The starting design was a 64-residue, three-helix minibinder against a TIR domain-containing protein from Myxococcota. All structures and binding outcomes here were computed, not measured.

Target sequence: MSQSLFVSYVYEDKRFFDEVRAWATRGALGDVTVTGEAADVRQDGAAAIEAHLKPKIQGATAVLVLVGNDTHNHDWVRRELAWATSANKRVLAARLPGTTGALPLGFTHLHLLPFDPSSIRKVLGT

Starting binder: NLSDRTLEDYLRAVDASPGNPEAYLRQFRRFAESARRNGDSEDLIQIGYEVLEAKLALARRAAQ

Predicted starting complex, target first:
Amino acid sequence: MSQSLFVSYVYEDKRFFDEVRAWATRGALGDVTVTGEAADVRQDGAAAIEAHLKPKIQGATAVLVLVGNDTHNHDWVRRELAWATSANKRVLAARLPGTTGALPLGFTHLHLLPFDPSSIRKVLGT
Amino acid sequence: NLSDRTLEDYLRAVDASPGNPEAYLRQFRRFAESARRNGDSEDLIQIGYEVLEAKLALARRAAQ
């Protein structure tokens, strides 16, 4: 069955989001459609951003946060994780290579997966 | 505004006490009351609510 994966990331980590999209395109994640927007580049007011993003996250099958050096400092990543958790979505976290940043406070219970398609696919169950 | 330290202090306390839904509910109310008395922005208050609601949802699911 096809699943949708919303990827939460900050703009400095965009190349890793592009890798996840490439994995999905070549079937490395199974039958998975990848979506996502950089959490820290939106120019609208907070209510408009929420109205745009929250339905996308609530409509996804799962959410993957890409954890780099500065991800935990971004309020919008924290909000996206909160929305996914409250909607009972599967929430995955992946450690970006060469980085040491923490998970956002409130979500330190998440297990940091290796950043590779087989580890992520295994948890998605696809 | 609500300092990052103040929000972080609340979130650290919530992270340290997983599986206590009643405490999360009380923290909801105290967080909002304190933040408003201090003149903190509604954006920070909203973030606190969203995180505490998520932690409560996790605690309730873990208790099932």
């Amino acid at each position: 069955m096809s699943q949708s994966l919303f990827v939460s990331y900050v703009y400095e980590d965009k190349r890793f989001f592009d890798e996840v999209r490439a994995w999905a395109t070549r079937g490395a994640l199974g039958d998975v459609t990848v979506t996502g927007e950089a959490a820290d580049v939106r120019q609208d007011g907070a209510a408009a951003i929420e109205a745009h993003l929250k339905p996308k996250i609530q409509g996804a099958t799962a959410v993957l946060v890409l954890v780099g050096n500065d991800t935990h400092n971004h309020d919008w990543v924290r909000r996206e994780l909160a929305w996914a958790t409250s909607a009972n979505k599967r929430v995955l976290a992946a450690r970006l290579p060469g980085t040491t940043g923490a998970l956002p406070l409130g979500f330190t219970h998440l297990h940091l997966l290796p950043f590779d398609p087989s580890s992520i696919r295994k948890v998605l169950g696809t | 505004n609500l300092s990052d330290r103040t929000l972080e202090d609340y979130l650290r306390a919530v992270d340290a006490s997983p599986g206590n839904p009643e405490a999360y509910l009380r923290q909801f109310r105290r967080f909002a009351e304190s933040a408003r008395r201090n003149g903190d922005s509604e954006d920070l208050i909203q973030i606190g609510y969203e995180v505490l609601e998520a932690k409560l949802a996790l605690a309730r699911r873990a208790a099932q």

Binder helix 1 lay against a target loop. Its E8, L11 and R12 packed on target L105, and its D15 hydrogen-bonded to the target's G106 backbone and T108. Binder helix 3 ran along a target helix, with I47, E50, V51, A54 and L58 contacting the stretch from target D75 to S86. Binder K55 reached target G106, and binder R61 reached target T85 and N88. Both chains had an E50, and the two sat close together.

## Mutant 1

The first mutant changed E to A at position 8, L to K at 11 and R to A at 12. All three original residues packed on target L105. Predicted affinity fell far below that of the parent sequence, and no reliable pose emerged. Shortening two side chains and charging the third probably dismantled the nonpolar cradle around that leucine.

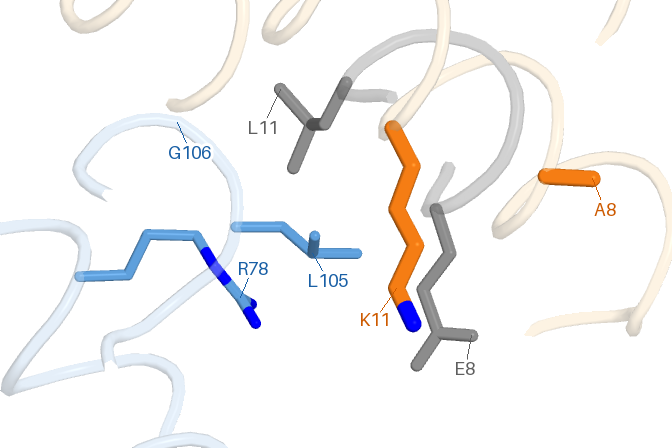
L to K at 11 and E to A at 8, overlaid on the parent pose near target R78, L105 and G106, with old side chains gray, new ones orange and target residues blue. Dashes in these pictures mark polar contacts in a single prediction; the discussion ignores those that don't recur across predictions.

## Mutant 2

Next came L to N at position 2, D to E at 15 and Q to E at 46. Binder L2 had no steady contact, D15 bonded to target G106 and T108, and Q46 grazed target R79. Together, these mutations were predicted to impair binding. E15 lost the loop contacts, suggesting that aspartate's shorter reach mattered, while E46 put another negative charge near target E50. Either could have contributed.

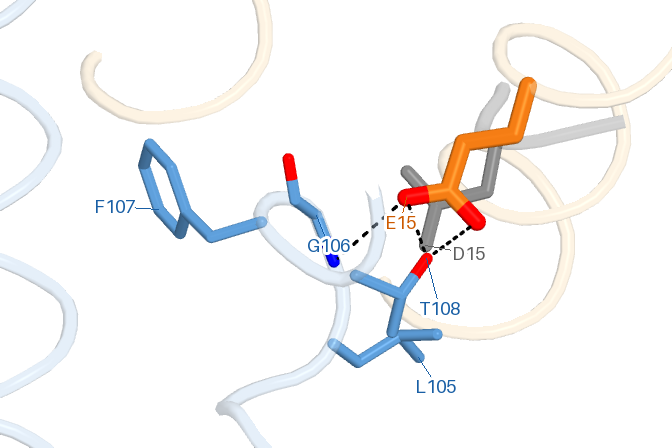
D to E at 15 beside target L105, G106, F107 and T108.

## Mutant 3

This mutant changed E to L at position 8, R to A at 12 and R to T at 61. The first two had packed on target L105, and R61 had hydrogen-bonded to target T85 and N88. Binding would probably be badly compromised, and the model could not place the binder confidently. Alanine and threonine may have been too short to replace the arginines.

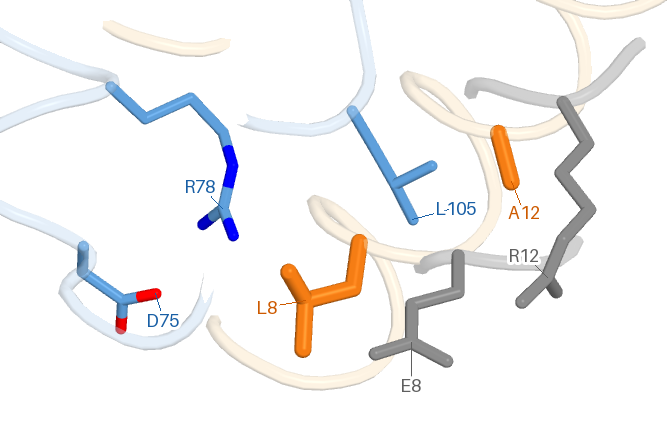
E to L at 8 and R to A at 12 near target D75, R78 and L105.

## Mutant 4

Here L became Q at position 7, which had no steady target contact, and R became A at 61, which bonded to target T85 and N88. The affinity prediction dropped steeply, with no dependable pose. Alanine cannot make arginine's side-chain hydrogen bonds, though a polar residue at 7 might also have disturbed the binder's own packing.

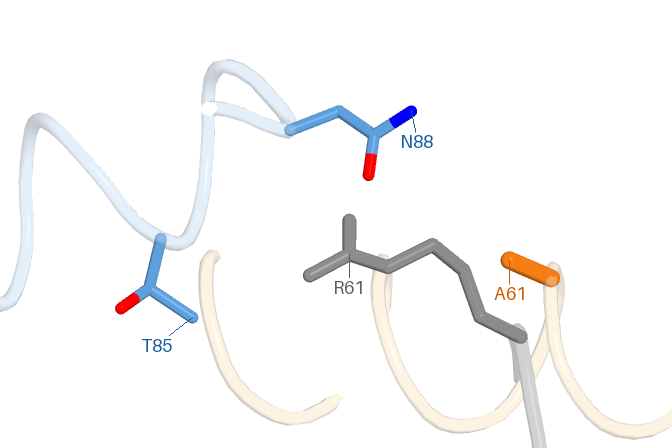
R to A at 61, overlaid on the parent pose by target T85 and N88.

## Mutant 5

The mutations were R to Q at position 12, which rested on target L105, and I to D at 47, which rested on target D75 and R79. The pair severely weakened predicted binding and left the docking uncertain. Aspartate at 47 plausibly traded nonpolar packing for repulsion from target D75, but its effect was not isolated.

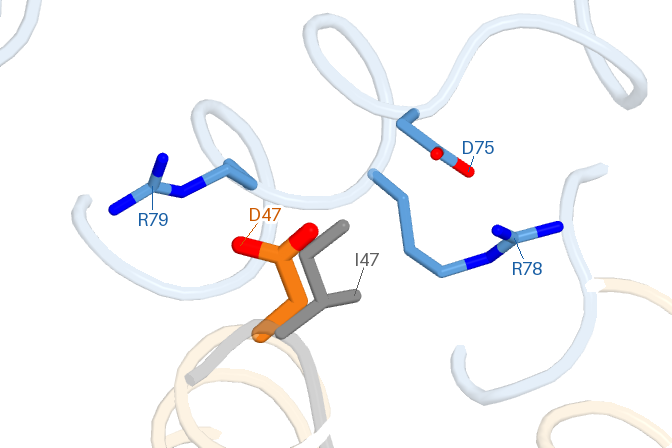
I to D at 47, overlaid on the parent pose among target D75, R78 and R79.

## Mutant 6

This one changed D to T at position 15, E to Q at 50 and A to T at 54. Binder D15 held the target loop, binder E50 salt-bridged to target R79 and hydrogen-bonded to target W83, and binder A54 packed on target A82 and T85. Binding would likely suffer greatly, and no convincing complex formed. Glutamine cannot form a salt bridge, and branched threonine may have crowded the space at 54.

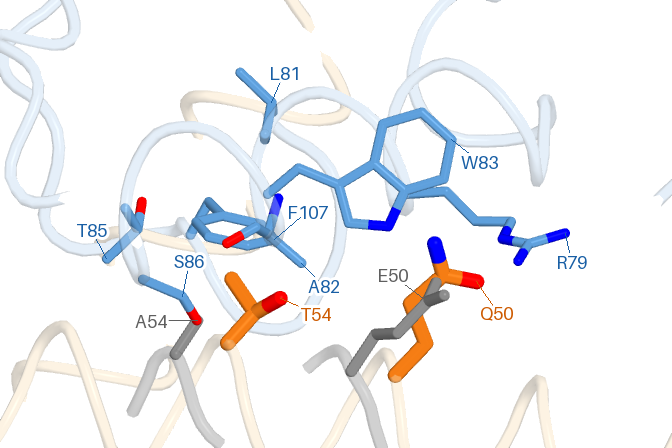
E to Q at 50 and A to T at 54, overlaid on the parent pose near target R79, A82, W83 and T85.

## Mutant 7

E became R at position 50, opposite target R79, W83 and E50, and R became K at 61, beside target T85 and N88. Computed affinity declined sharply, without a trustworthy pose. Any attraction to target E50 was perhaps outweighed by repulsion from target R79. Lysine also offers fewer hydrogen-bonding options than arginine.

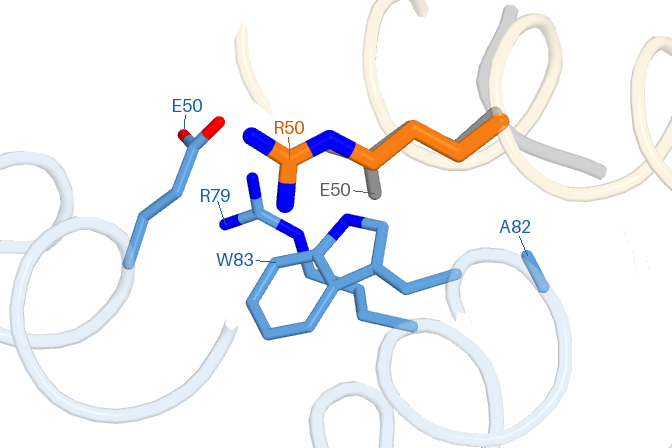
E to R at 50, overlaid on the parent pose by target E50, R79 and W83.

## Mutant 8

E to R at position 50 returned, with I to A at 47 and R to N at 61. The original residues spanned the target contacts from D75 and R79 to N88. The combination was predicted to damage binding heavily, and its placement was unresolved. Besides reversing a charge, it shortened side chains at both ends of the helix 3 interface, which probably cost packing.

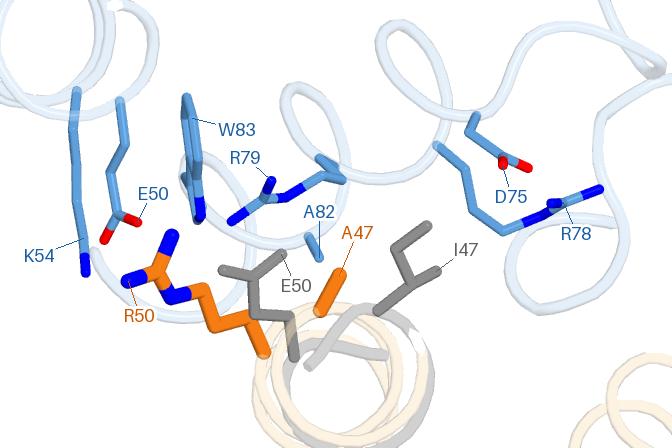
E to R at 50 and I to A at 47, overlaid on the parent pose near target E50, D75, R79 and W83.

## Mutant 9

This mutant changed E to D at position 8 (on target L105), I to H at 47 (on target D75 and R79) and A to S at 54 (on target A82 and T85). Binding would be expected to weaken drastically, and no pose was credible. Each replacement offered less aliphatic surface, a possible common cause.

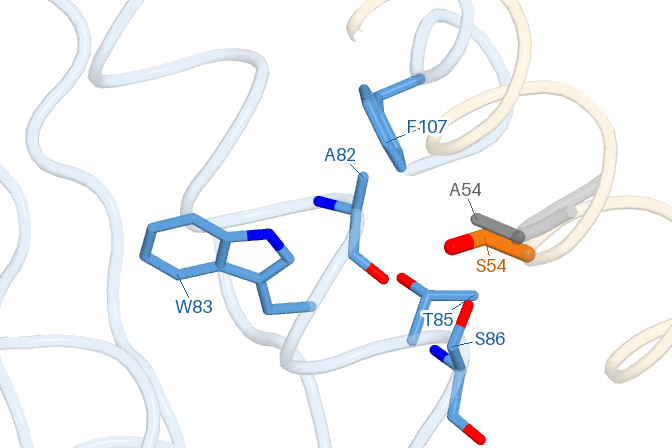
A to S at 54, overlaid on the parent pose near target A82, T85 and S86.

## Mutant 10

Q became P at position 46, which had only brushed target R79, and A became H at 54, which sat against target A82 and T85. Predicted affinity was far lower, with no settled binding mode. Proline could have disrupted helix 3, and histidine may not have fitted where alanine did.

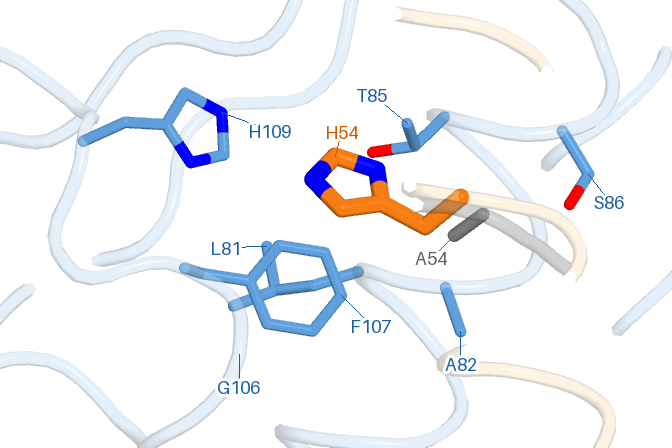
A to H at 54, overlaid on the parent pose among target A82, T85, S86 and F107.

## Mutant 11

The mutations were D to R at position 4, N to A at 38 and L to Q at 58. Only L58 had steady contacts, packing on target T85 and H109. Together they improved predicted binding, and this mutant became the parent sequence.

Binder R4 formed a salt bridge with target D75, although it also lay near target R78, a like charge. Binder Q58 kept target T85 but lost H109, A38 stayed off the interface, and A54 gained packing on target S86. The new salt bridge was the most obvious explanation, but no mutant tested it alone.

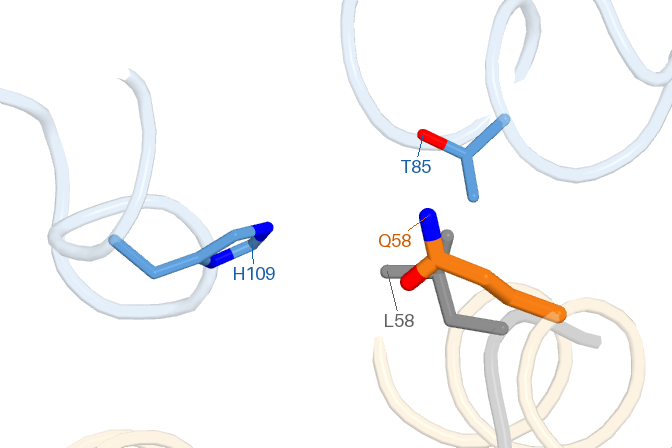
L to Q at 58 beside target T85 and H109.

## Mutant 12

The new parent sequence received D to W at position 15, E to W at 50 and Q to L at 58. These residues had contacted the target's G106 to T108 loop, R79 and W83, and T85, respectively. Binding would probably be greatly reduced, and the pose became unreliable. Leucine at 58 had docked before, so suspicion fell on the tryptophans, which replaced two hydrogen-bonding carboxylates with bulky rings.

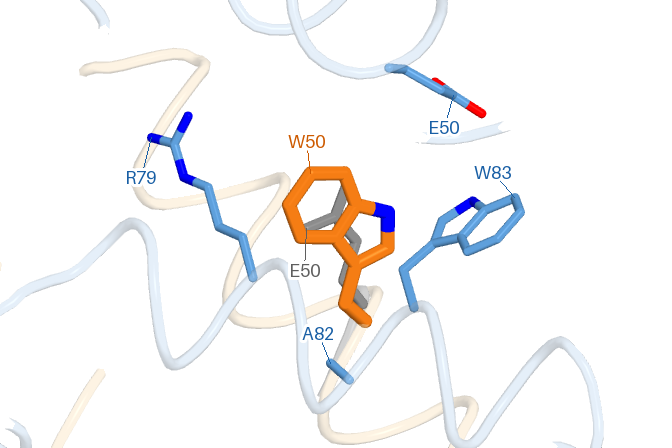
E to W at 50 near target E50, R79, A82 and W83.

## Mutant 13

This mutant changed R to M at position 12 (on target L105), E to S at 50 (bonded to target R79 and W83) and K to A at 55 (bonded to the target G106 backbone). Modelled affinity plunged, and the binder found no confident placement. Serine lacks glutamate's charge and reach, which made position 50 a plausible contributor.

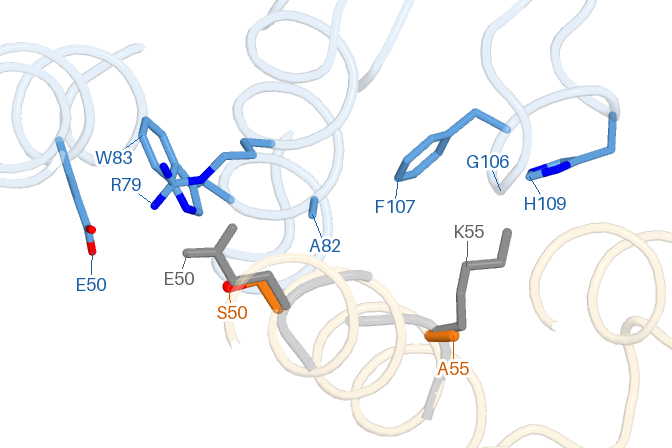
E to S at 50 and K to A at 55, overlaid on the parent pose near target R79, W83 and G106.

## Mutant 14

E became A at position 8, on target L105, and E became D at 50, bonded to target R79 and W83. The two mutations reduced predicted binding.

Binder D50 kept both bonds but no longer packed on W83, and A8 only skimmed L105. Binder L11 lost packing on target R78, and binder Q46 exchanged a hydrogen bond to target E50 for packing on R79. The retained charge may have preserved the pose while shorter side chains loosened the fit.

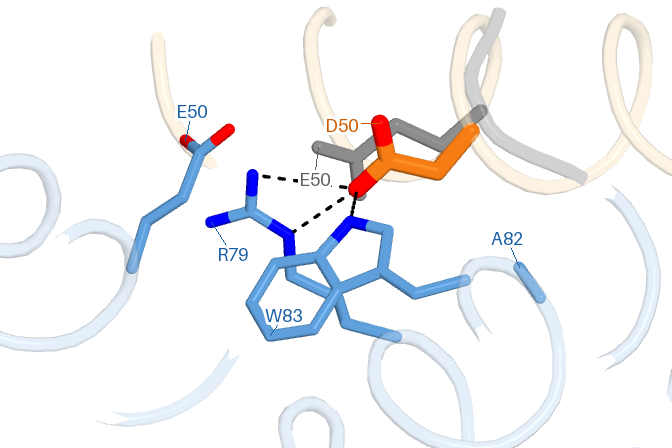
E to D at 50 near target E50, R79 and W83.

## Mutant 15

Q became L at position 27, away from the interface, and K became A at 55, which hydrogen-bonded to the target G106 backbone. Binding would probably be improved, and both mutations were carried into the parent sequence.

Neither new residue touched the target steadily. Binder A54 swapped packing on target S86 for a backbone hydrogen bond, and binder Q46 lost its bond to target E50. These shifts did not clearly explain the gain, though helix-favoring leucine and alanine may have steadied the binder. The lysine's bond was evidently dispensable, so its loss was unlikely to explain mutant 13.

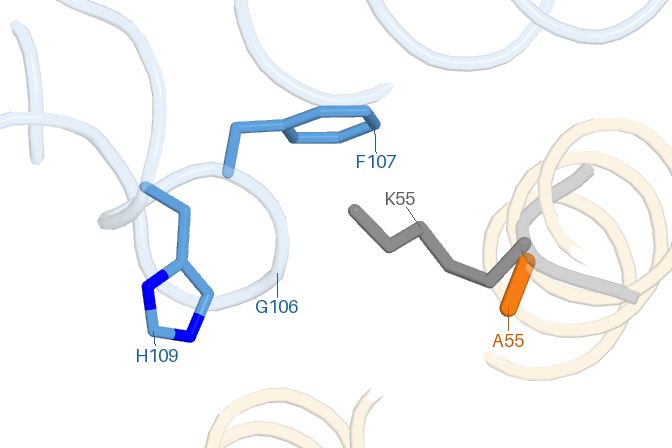
K to A at 55 beside target G106, F107 and H109.

## Mutant 16

The mutations were T to I at position 6 and P to D at 18, in a binder loop. Neither original residue had a steady target contact. The affinity prediction showed a large decline and no reliable pose. Lost contacts could not explain this, but removing proline might have loosened the turn after helix 1.

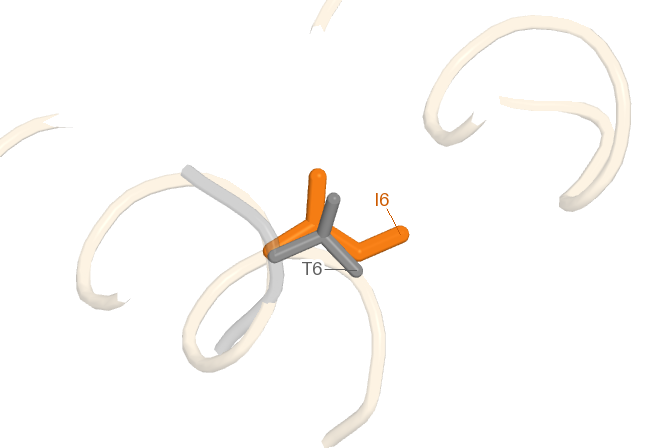
T to I at 6, overlaid on the parent pose, with no target residue close enough to draw.

## Mutant 17

This mutant changed R to F at position 12 (on target L105), E to Q at 53 (grazing target S86) and A to I at 54 (on target A82, T85 and F107). The set strongly impaired predicted binding, leaving the pose in doubt. Like every earlier replacement at 54, isoleucine was larger than alanine and may have pushed the helices apart.

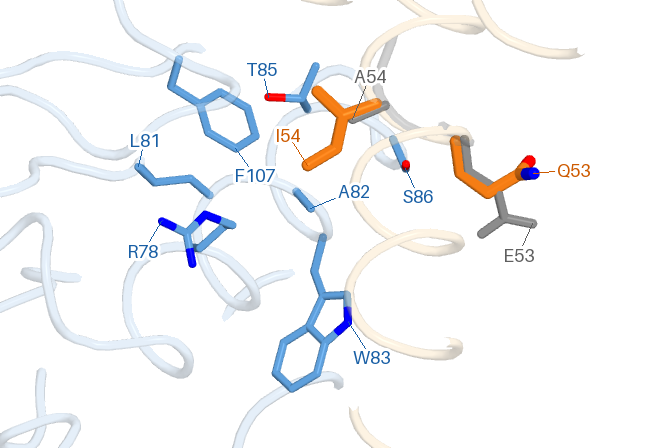
A to I at 54 and E to Q at 53, overlaid on the parent pose near target A82, T85, S86 and F107.

## Mutant 18

T to I at position 6 was paired with L to E at 25. Neither original residue contacted the target steadily. Binding would probably be much weaker. The new residues also stayed off the interface, and only binder A54's backbone bond to target S86 was lost, too little to explain the drop. Glutamate may have disturbed the binder's packing, or isoleucine at 6, shared with mutant 16, may have been unfavorable.

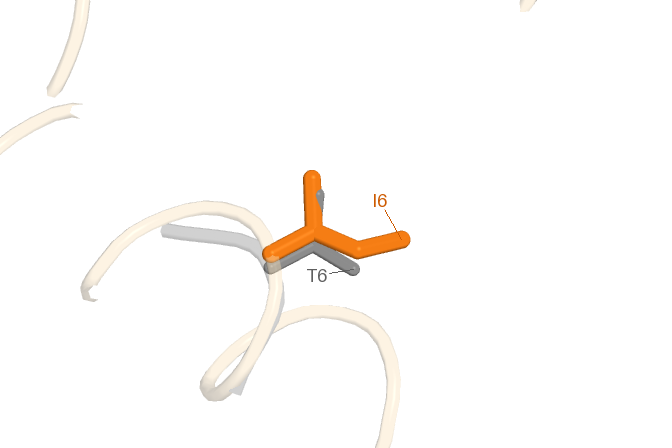
T to I at 6, with no target residue close enough to draw.

## The final design

Mutant 15 was the best overall, with far better predicted binding than the start and a confidently modelled interface. It carried D to R at position 4, Q to L at 27, N to A at 38, K to A at 55 and L to Q at 58.

Final binder: NLSRRTLEDYLRAVDASPGNPEAYLRLFRRFAESARRAGDSEDLIQIGYEVLEAALAQARRAAQ

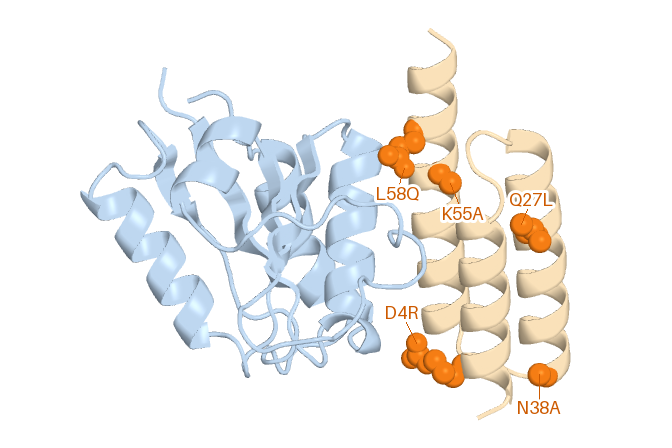
The final complex, with the target pale blue, the binder pale orange and side chains differing from the start as orange spheres.

## What this target wanted

Every mutant combined mutations, so these preferences are inferences. On binder helix 1, the predictions favored arginine at 4 facing target D75, long or nonpolar side chains (E8, L11 and R12) around target L105, and aspartate at 15 bonding to the target's G106 to T108 loop.

On helix 3, they favored aliphatic I47 and V51 against target D75, R78 and R79, glutamate at 50 for target R79 and W83, and small alanine at 54 against target A82, T85 and F107. Arginine at 61 suited target T85 and N88, while alanine at 55 and glutamine at 58 were compatible with the best predicted binding.

The predictions argued against losing the negative charge at binder position 50, enlarging 54, or replacing D15, I47, R61 or the residues around target L105. They also urged caution away from the interface, where two mutants lost much of their predicted affinity without altering any contact residue.